# Nanobody design against toxin CSTX-20

CSTX-20 is a spider toxin from Araneoidea, and the sequence used here may be just one domain of it.

Target sequence: MNRIILAAFVICAYLAVCEAKKCSSQSDCADDECCIQVTRFLSPTCRKLKQKDDFCLSEETKNEDKYLFACPCAPGLKCKPEKTTDDNGIVTFLNTRCVEE

The site combines a strand at Ile90–Leu94, neighbouring Asn95–Arg97, a long loop at Phe55–Phe69 and a short one at Gln37–Arg40. All structures and binding outcomes here are computed, not measured.

Starting nanobody: QVQLVESGGGLVQPGGSLRLSCAASGFTFSDYSMGWYRQAPGKQRELVARFVDEDNTLYADSVKGRFTISGDNAKNTVYLQMNSLKPEDTAVYYCNALDLLLVLRGGYRLYWGQGTQVTVSS

Numbering runs sequentially along each chain, not by an antibody scheme. Each trial mutates the reference, the best nanobody so far, and is compared with it.

## 1. R109Q/L110H

Owing to R109Q/L110H, the complex is predicted to weaken. In the reference, CDR3 Arg109 lies against target Ile90 and hydrogen-bonds to Thr92, while Leu110 covers target Glu59 and Phe93. The variant yields no reliable pose, so neither mutation can be singled out.

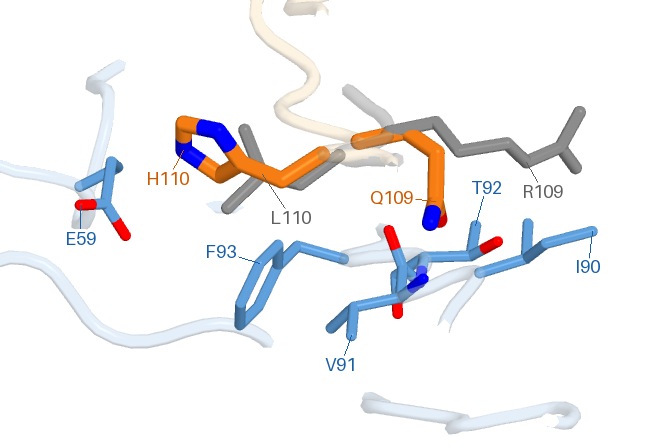
R109Q/L110H overlaid on the reference pose near target Ile90–Phe93, with old side chains gray, new ones orange and target residues blue. The close-ups each come from a single predicted structure, whose polar contacts are dashed; some don't hold up in repeat predictions, and the text doesn't count them.

## 2. S33P/L98I/Y108F

Predicted affinity after S33P/L98I/Y108F is about maintained. CDR1 Pro33 keeps serine's contact with target Phe69, while CDR3 residue 98 trades Phe69 for Glu59. Phe108 loses tyrosine's hydrogen bonds to target Ser58 but still rests on Leu57 and Phe93, suggesting that the hydroxyl is dispensable here. The reference stays.

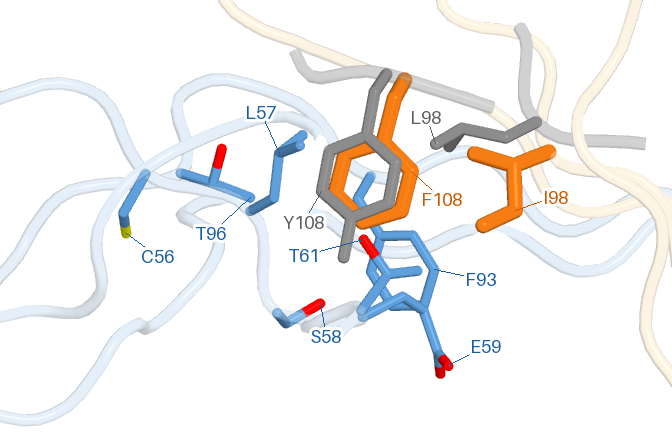
Y108F and L98I beside target Leu57, Ser58, Glu59 and Phe93.

## 3. Y59S/Y108R

The Y59S/Y108R mutant should bind far less avidly than the reference. CDR2 Tyr59 only grazes target Asn63, whereas Tyr108 sits among target Leu57, Glu59 and Phe93. Arginine may suit that partly hydrophobic spot poorly, but without a dependable pose the cause is uncertain.

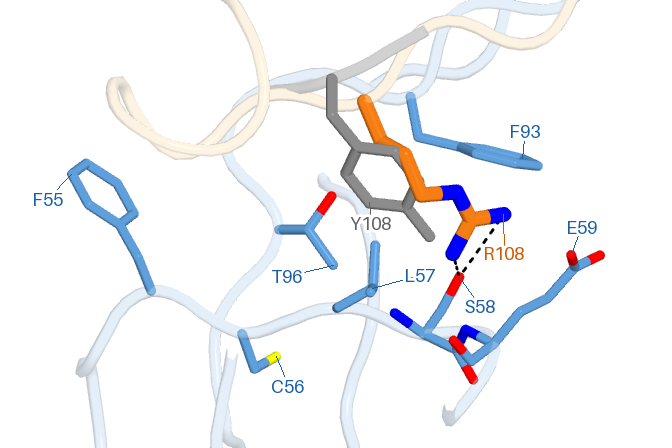
Y108R overlaid on the reference pose near target Leu57, Ser58 and Phe93.

## 4. Y108E/L110H

The predicted outcome of Y108E/L110H is an improvement, and this becomes the reference. Glu108 retains tyrosine's hydrogen bonds to target Ser58 and Phe93 and adds one to the Glu59 backbone. Its carboxylate plausibly accepts bonds from the loop's amides while its stem rests on target Leu57 and Phe93.

His110 preserves leucine's contacts, including backbone pairing with target Val91. Binder Leu47 and Arg50 now reach target Thr61, although Gly106 loses its backbone bonds. The gain belongs to the pair.

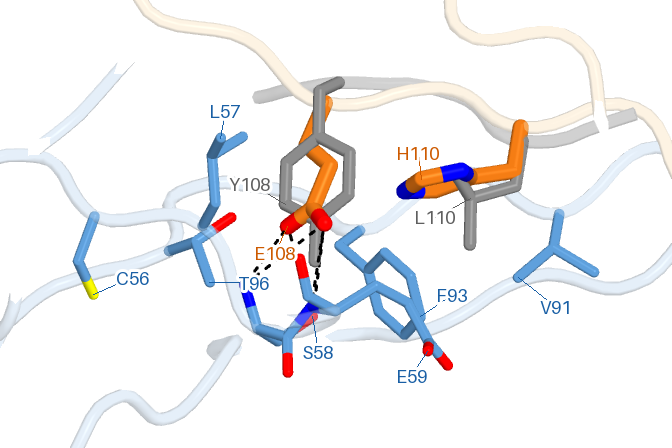
Y108E and L110H beside target Ser58, Glu59, Val91 and Phe93.

## 5. L58E/Y111I

L58E/Y111I gives a predicted affinity loss. CDR2 Glu58 forms a salt bridge with target Lys66 and a hydrogen bond to Asn63, but gives up leucine's contact with Thr61 and Lys62. CDR3 Ile111 loses tyrosine's hold on target Ile90. The new polar bonds apparently do not repay the lost packing.

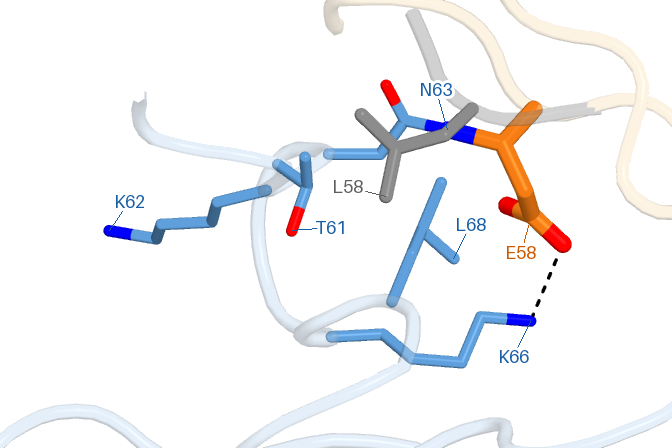
L58E among target Thr61, Lys62, Asn63, Lys66 and Leu68.

## 6. S33K/G107S/E108D

Owing to S33K/G107S/E108D, the modelled complex weakens greatly, with no convincing pose. Aspartate may be too short for Glu108's bonds to the target loop, and lysine too large for Ser33's place against target Phe69. Gly107 only brushes target Phe55. The three effects cannot be separated.

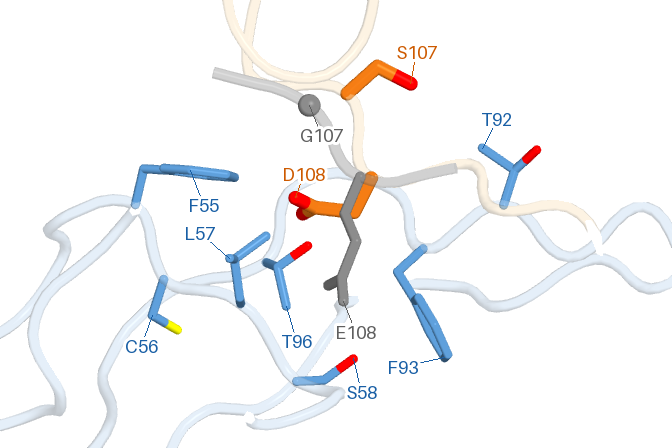
E108D and G107S overlaid on the reference pose near target Phe55, Ser58 and Phe93.

## 7. S30D/E108Y

Predicted affinity after S30D/E108Y decreases, and the pose shifts. CDR1 Asp30 loses the backbone hydrogen bond that Ser30 makes to target Arg40. The restored Tyr108 leans on target Phe55 and Leu57, without glutamate's bonds to Ser58, Glu59 and Phe93. This fits an anchoring role for Glu108, though S30D may contribute.

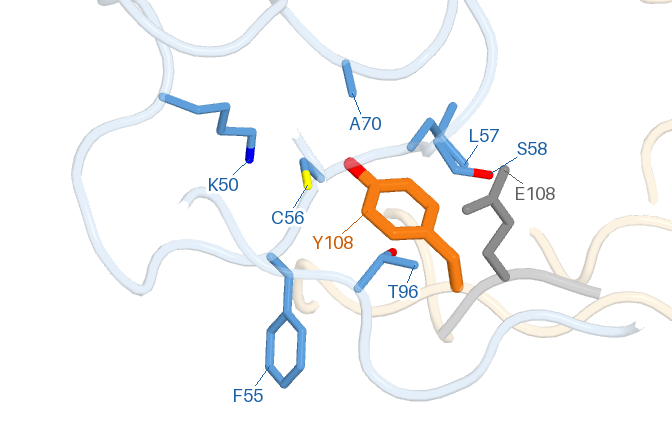
E108Y near target Phe55, Leu57 and Ser58.

## 8. S33A/R109Y

The S33A/R109Y mutant should bind less avidly than the reference. Ala33 still touches target Phe69. Tyr109 lies across target Thr92 and Leu94, dropping arginine's Ile90 contact and Thr92 hydrogen bond. Binder Leu47 and Arg50 also move from target Thr61 to Glu59, and either disturbance could be costly.

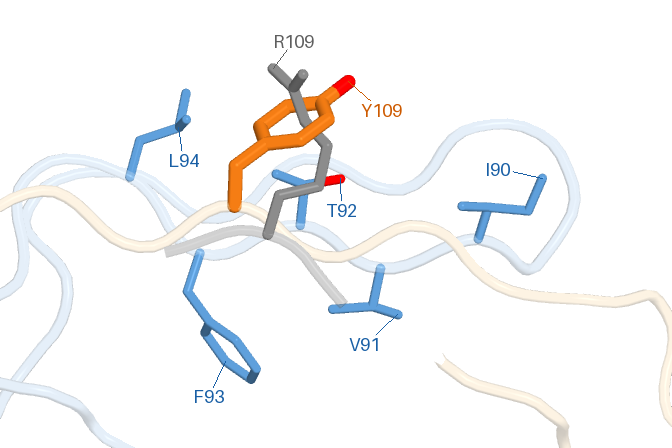
R109Y along target Ile90–Leu94.

## 9. N56Q/Y59I

The predicted outcome of N56Q/Y59I is a large improvement, making this the reference. CDR2 Asn56 hardly reaches the target, whereas the longer Gln56 hydrogen-bonds to the backbone of target Gln37 and rests against Arg40. Ile59 keeps tyrosine's backbone bond to target Asn63.

Binder Asp55 and Thr57 gain backbone bonds to target Gln37 and Lys66, respectively. CDR2 appears better seated overall, though neither mutation is tested alone.

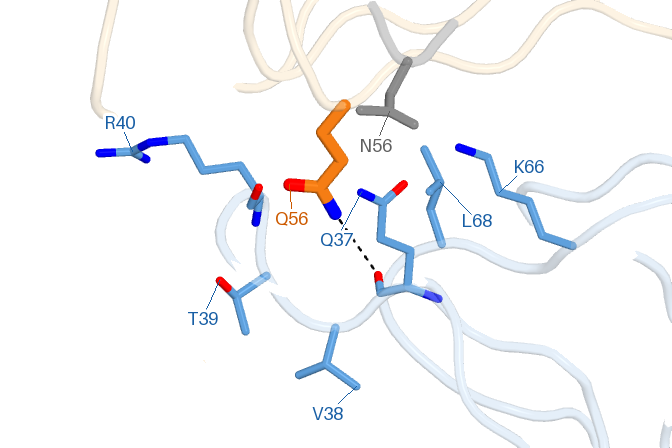
N56Q beside target Gln37–Arg40, Lys66 and Leu68.

## 10. D53H/I59G/E108L

D53H/I59G/E108L gives a large predicted affinity loss, and no trustworthy pose emerges. Histidine removes CDR2's negative charge beside target Arg40, and glycine may loosen the backbone that binds target Asn63. Leucine cannot make Glu108's side-chain hydrogen bonds. Any of these could matter.

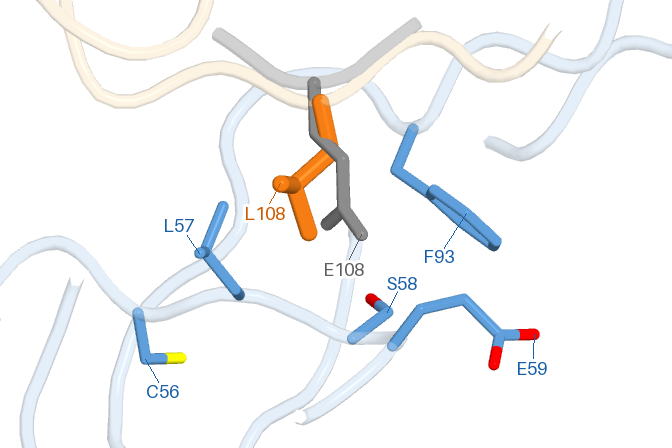
E108L overlaid on the reference pose near target Leu57–Glu59 and Phe93.

## 11. V103F/G106D/G107I

Owing to V103F/G106D/G107I, the complex is predicted to strengthen, and the variant becomes the reference. The original CDR3 residues scarcely meet the target. Phe103 now covers the hydrophobic patch of target Phe55, Leu57 and Phe69. Asp106 forms a salt bridge with target Arg97 and a backbone bond with Asn95, and Ile107 rests on target Leu94. Each suits its surroundings, but their individual shares are unknown.

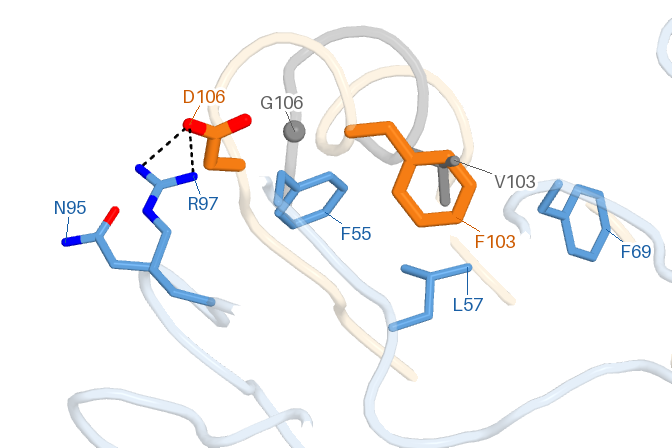
G106D and V103F beside target Phe55, Leu57, Phe69, Asn95 and Arg97.

## 12. L98F/R109Q

Predicted affinity after L98F/R109Q decreases sharply, with no credible pose. Leu98 already sits against target Phe69, so a ring may crowd it. The other mutation replaces the arginine that binds target Ile90 and Thr92, leaving the cause unresolved.

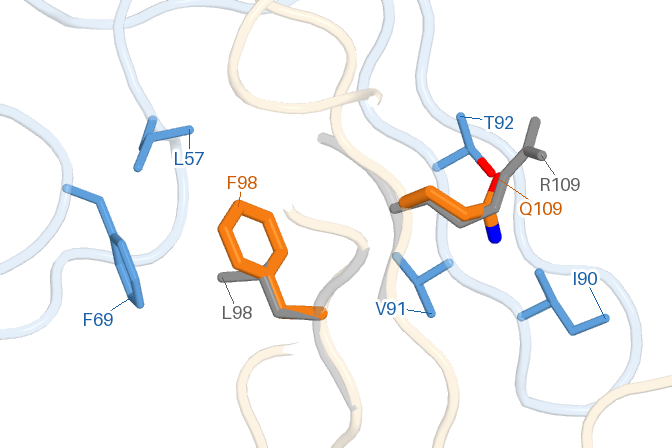
R109Q and L98F overlaid on the reference pose near target Phe69, Ile90 and Thr92.

## 13. R109Q/Y111R

The R109Q/Y111R mutant should bind about as well as the reference, which stays. Gln109 preserves the Thr92 hydrogen bond, and both new side chains touch target Ile90, although binder Asp106 loses its salt bridge. Glutamine's tolerance here points toward L98F as the problem in trial 12.

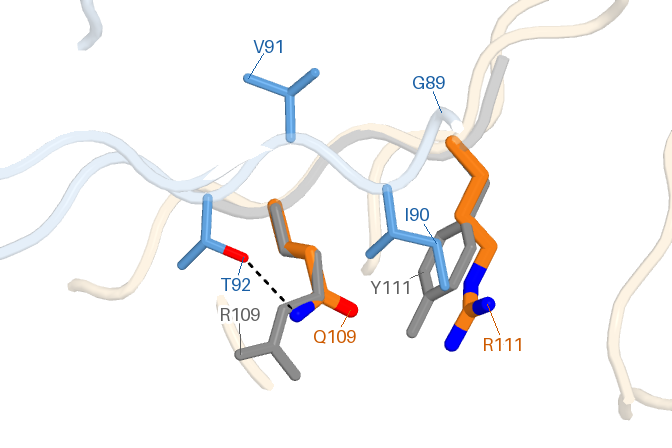
R109Q and Y111R along target Gly89–Thr92.

## 14. S33A/R109Q/Y111R

The predicted outcome of S33A/R109Q/Y111R is a large loss. Only S33A separates this from trial 13, so it accounts for the drop in this background. Ala33 still touches target Phe69, and the local contacts offer no explanation. Further away, binder Asp55 and Gln56 lose contacts with target Gln37. As in trial 8, binder Arg50 leaves target Thr61 and Leu47 meets Glu59, suggesting an indirect effect on seating.

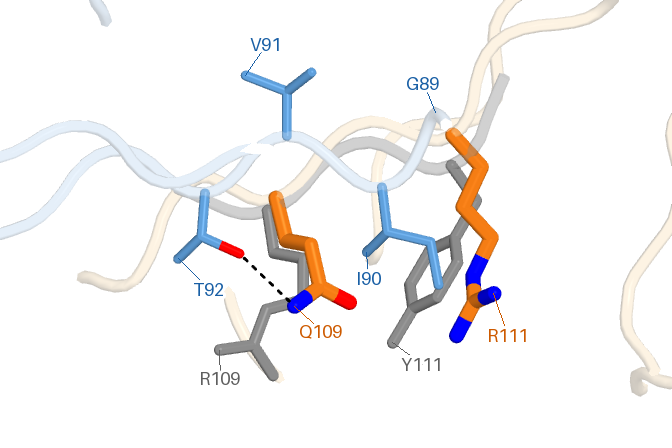
R109Q and Y111R in the triple mutant, beside target Gly89–Thr92.

## 15. L58V/I59D

L58V/I59D gives a large predicted affinity loss. The shorter Val58 no longer reaches target Thr61, while Asp59 keeps the backbone bond to target Asn63. Binder Asp55 and Gln56 lose their backbone-mediated bonds to target Gln37, although Gln56 forms another bond to it. CDR2's fit seems to depend on one or both replaced side chains.

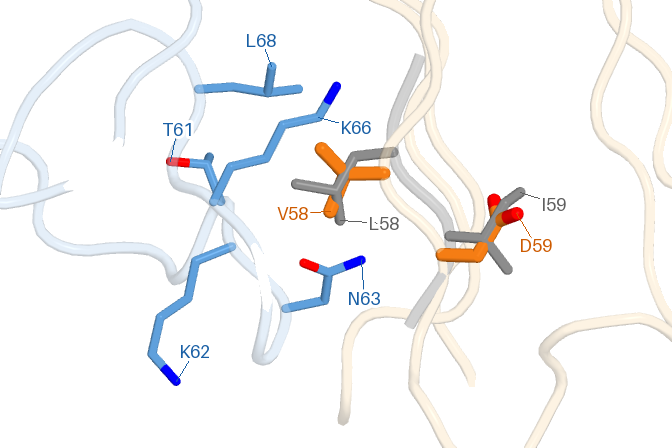
L58V and I59D beside target Thr61–Asn63, Lys66 and Leu68.

## 16. I107L/Y111G

Owing to I107L/Y111G, the modelled complex weakens greatly. Leu107 only skims target Leu94, where isoleucine sits snugly, and Gly111 has no side chain to cover target Ile90. CDR2 also loses its hydrogen bonds to target Gln37. Poorer packing along the strand may unsettle the wider interface.

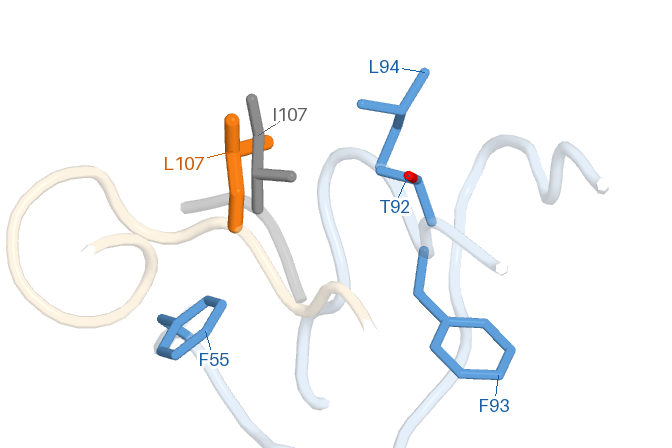
I107L near target Phe55 and Thr92–Leu94.

## Final design and target preferences

The best design comes from trial 11 and carries N56Q/Y59I/V103F/G106D/G107I/Y108E/L110H. It has a confidently modelled interface and is predicted to bind far better than the start.

Final nanobody: QVQLVESGGGLVQPGGSLRLSCAASGFTFSDYSMGWYRQAPGKQRELVARFVDEDQTLIADSVKGRFTISGDNAKNTVYLQMNSLKPEDTAVYYCNALDLLLFLRDIERHYWGQGTQVTVSS

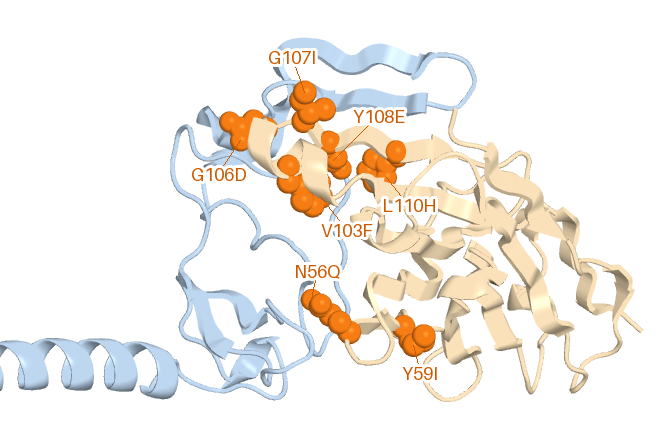
The final complex, with the target pale blue, the binder pale orange and mutated side chains as orange spheres.

The predictions favor a CDR3 that pairs its backbone with the target strand, with Glu108 bonding to the target's Ser58–Glu59 backbone and His110 over Phe93. They also favor an aromatic residue at 103 for the target's Phe55/Leu57/Phe69 patch, an acid at 106 facing Arg97 and isoleucine at 107 against Leu94. Position 109 suits a hydrogen-bonding arginine or glutamine, and 111 a side chain long enough to cover target Ile90.

In CDR2, they favor Gln56 reaching target Gln37, Leu58 spread across the long loop and isoleucine at 59. Changes to avoid include alanine or lysine at 33, valine or glutamate at 58, phenylalanine at 98, arginine, aspartate or leucine at 108, and isoleucine or glycine at 111. Most of these preferences come from combined mutations, so they are firmer for the combinations than for any single residue.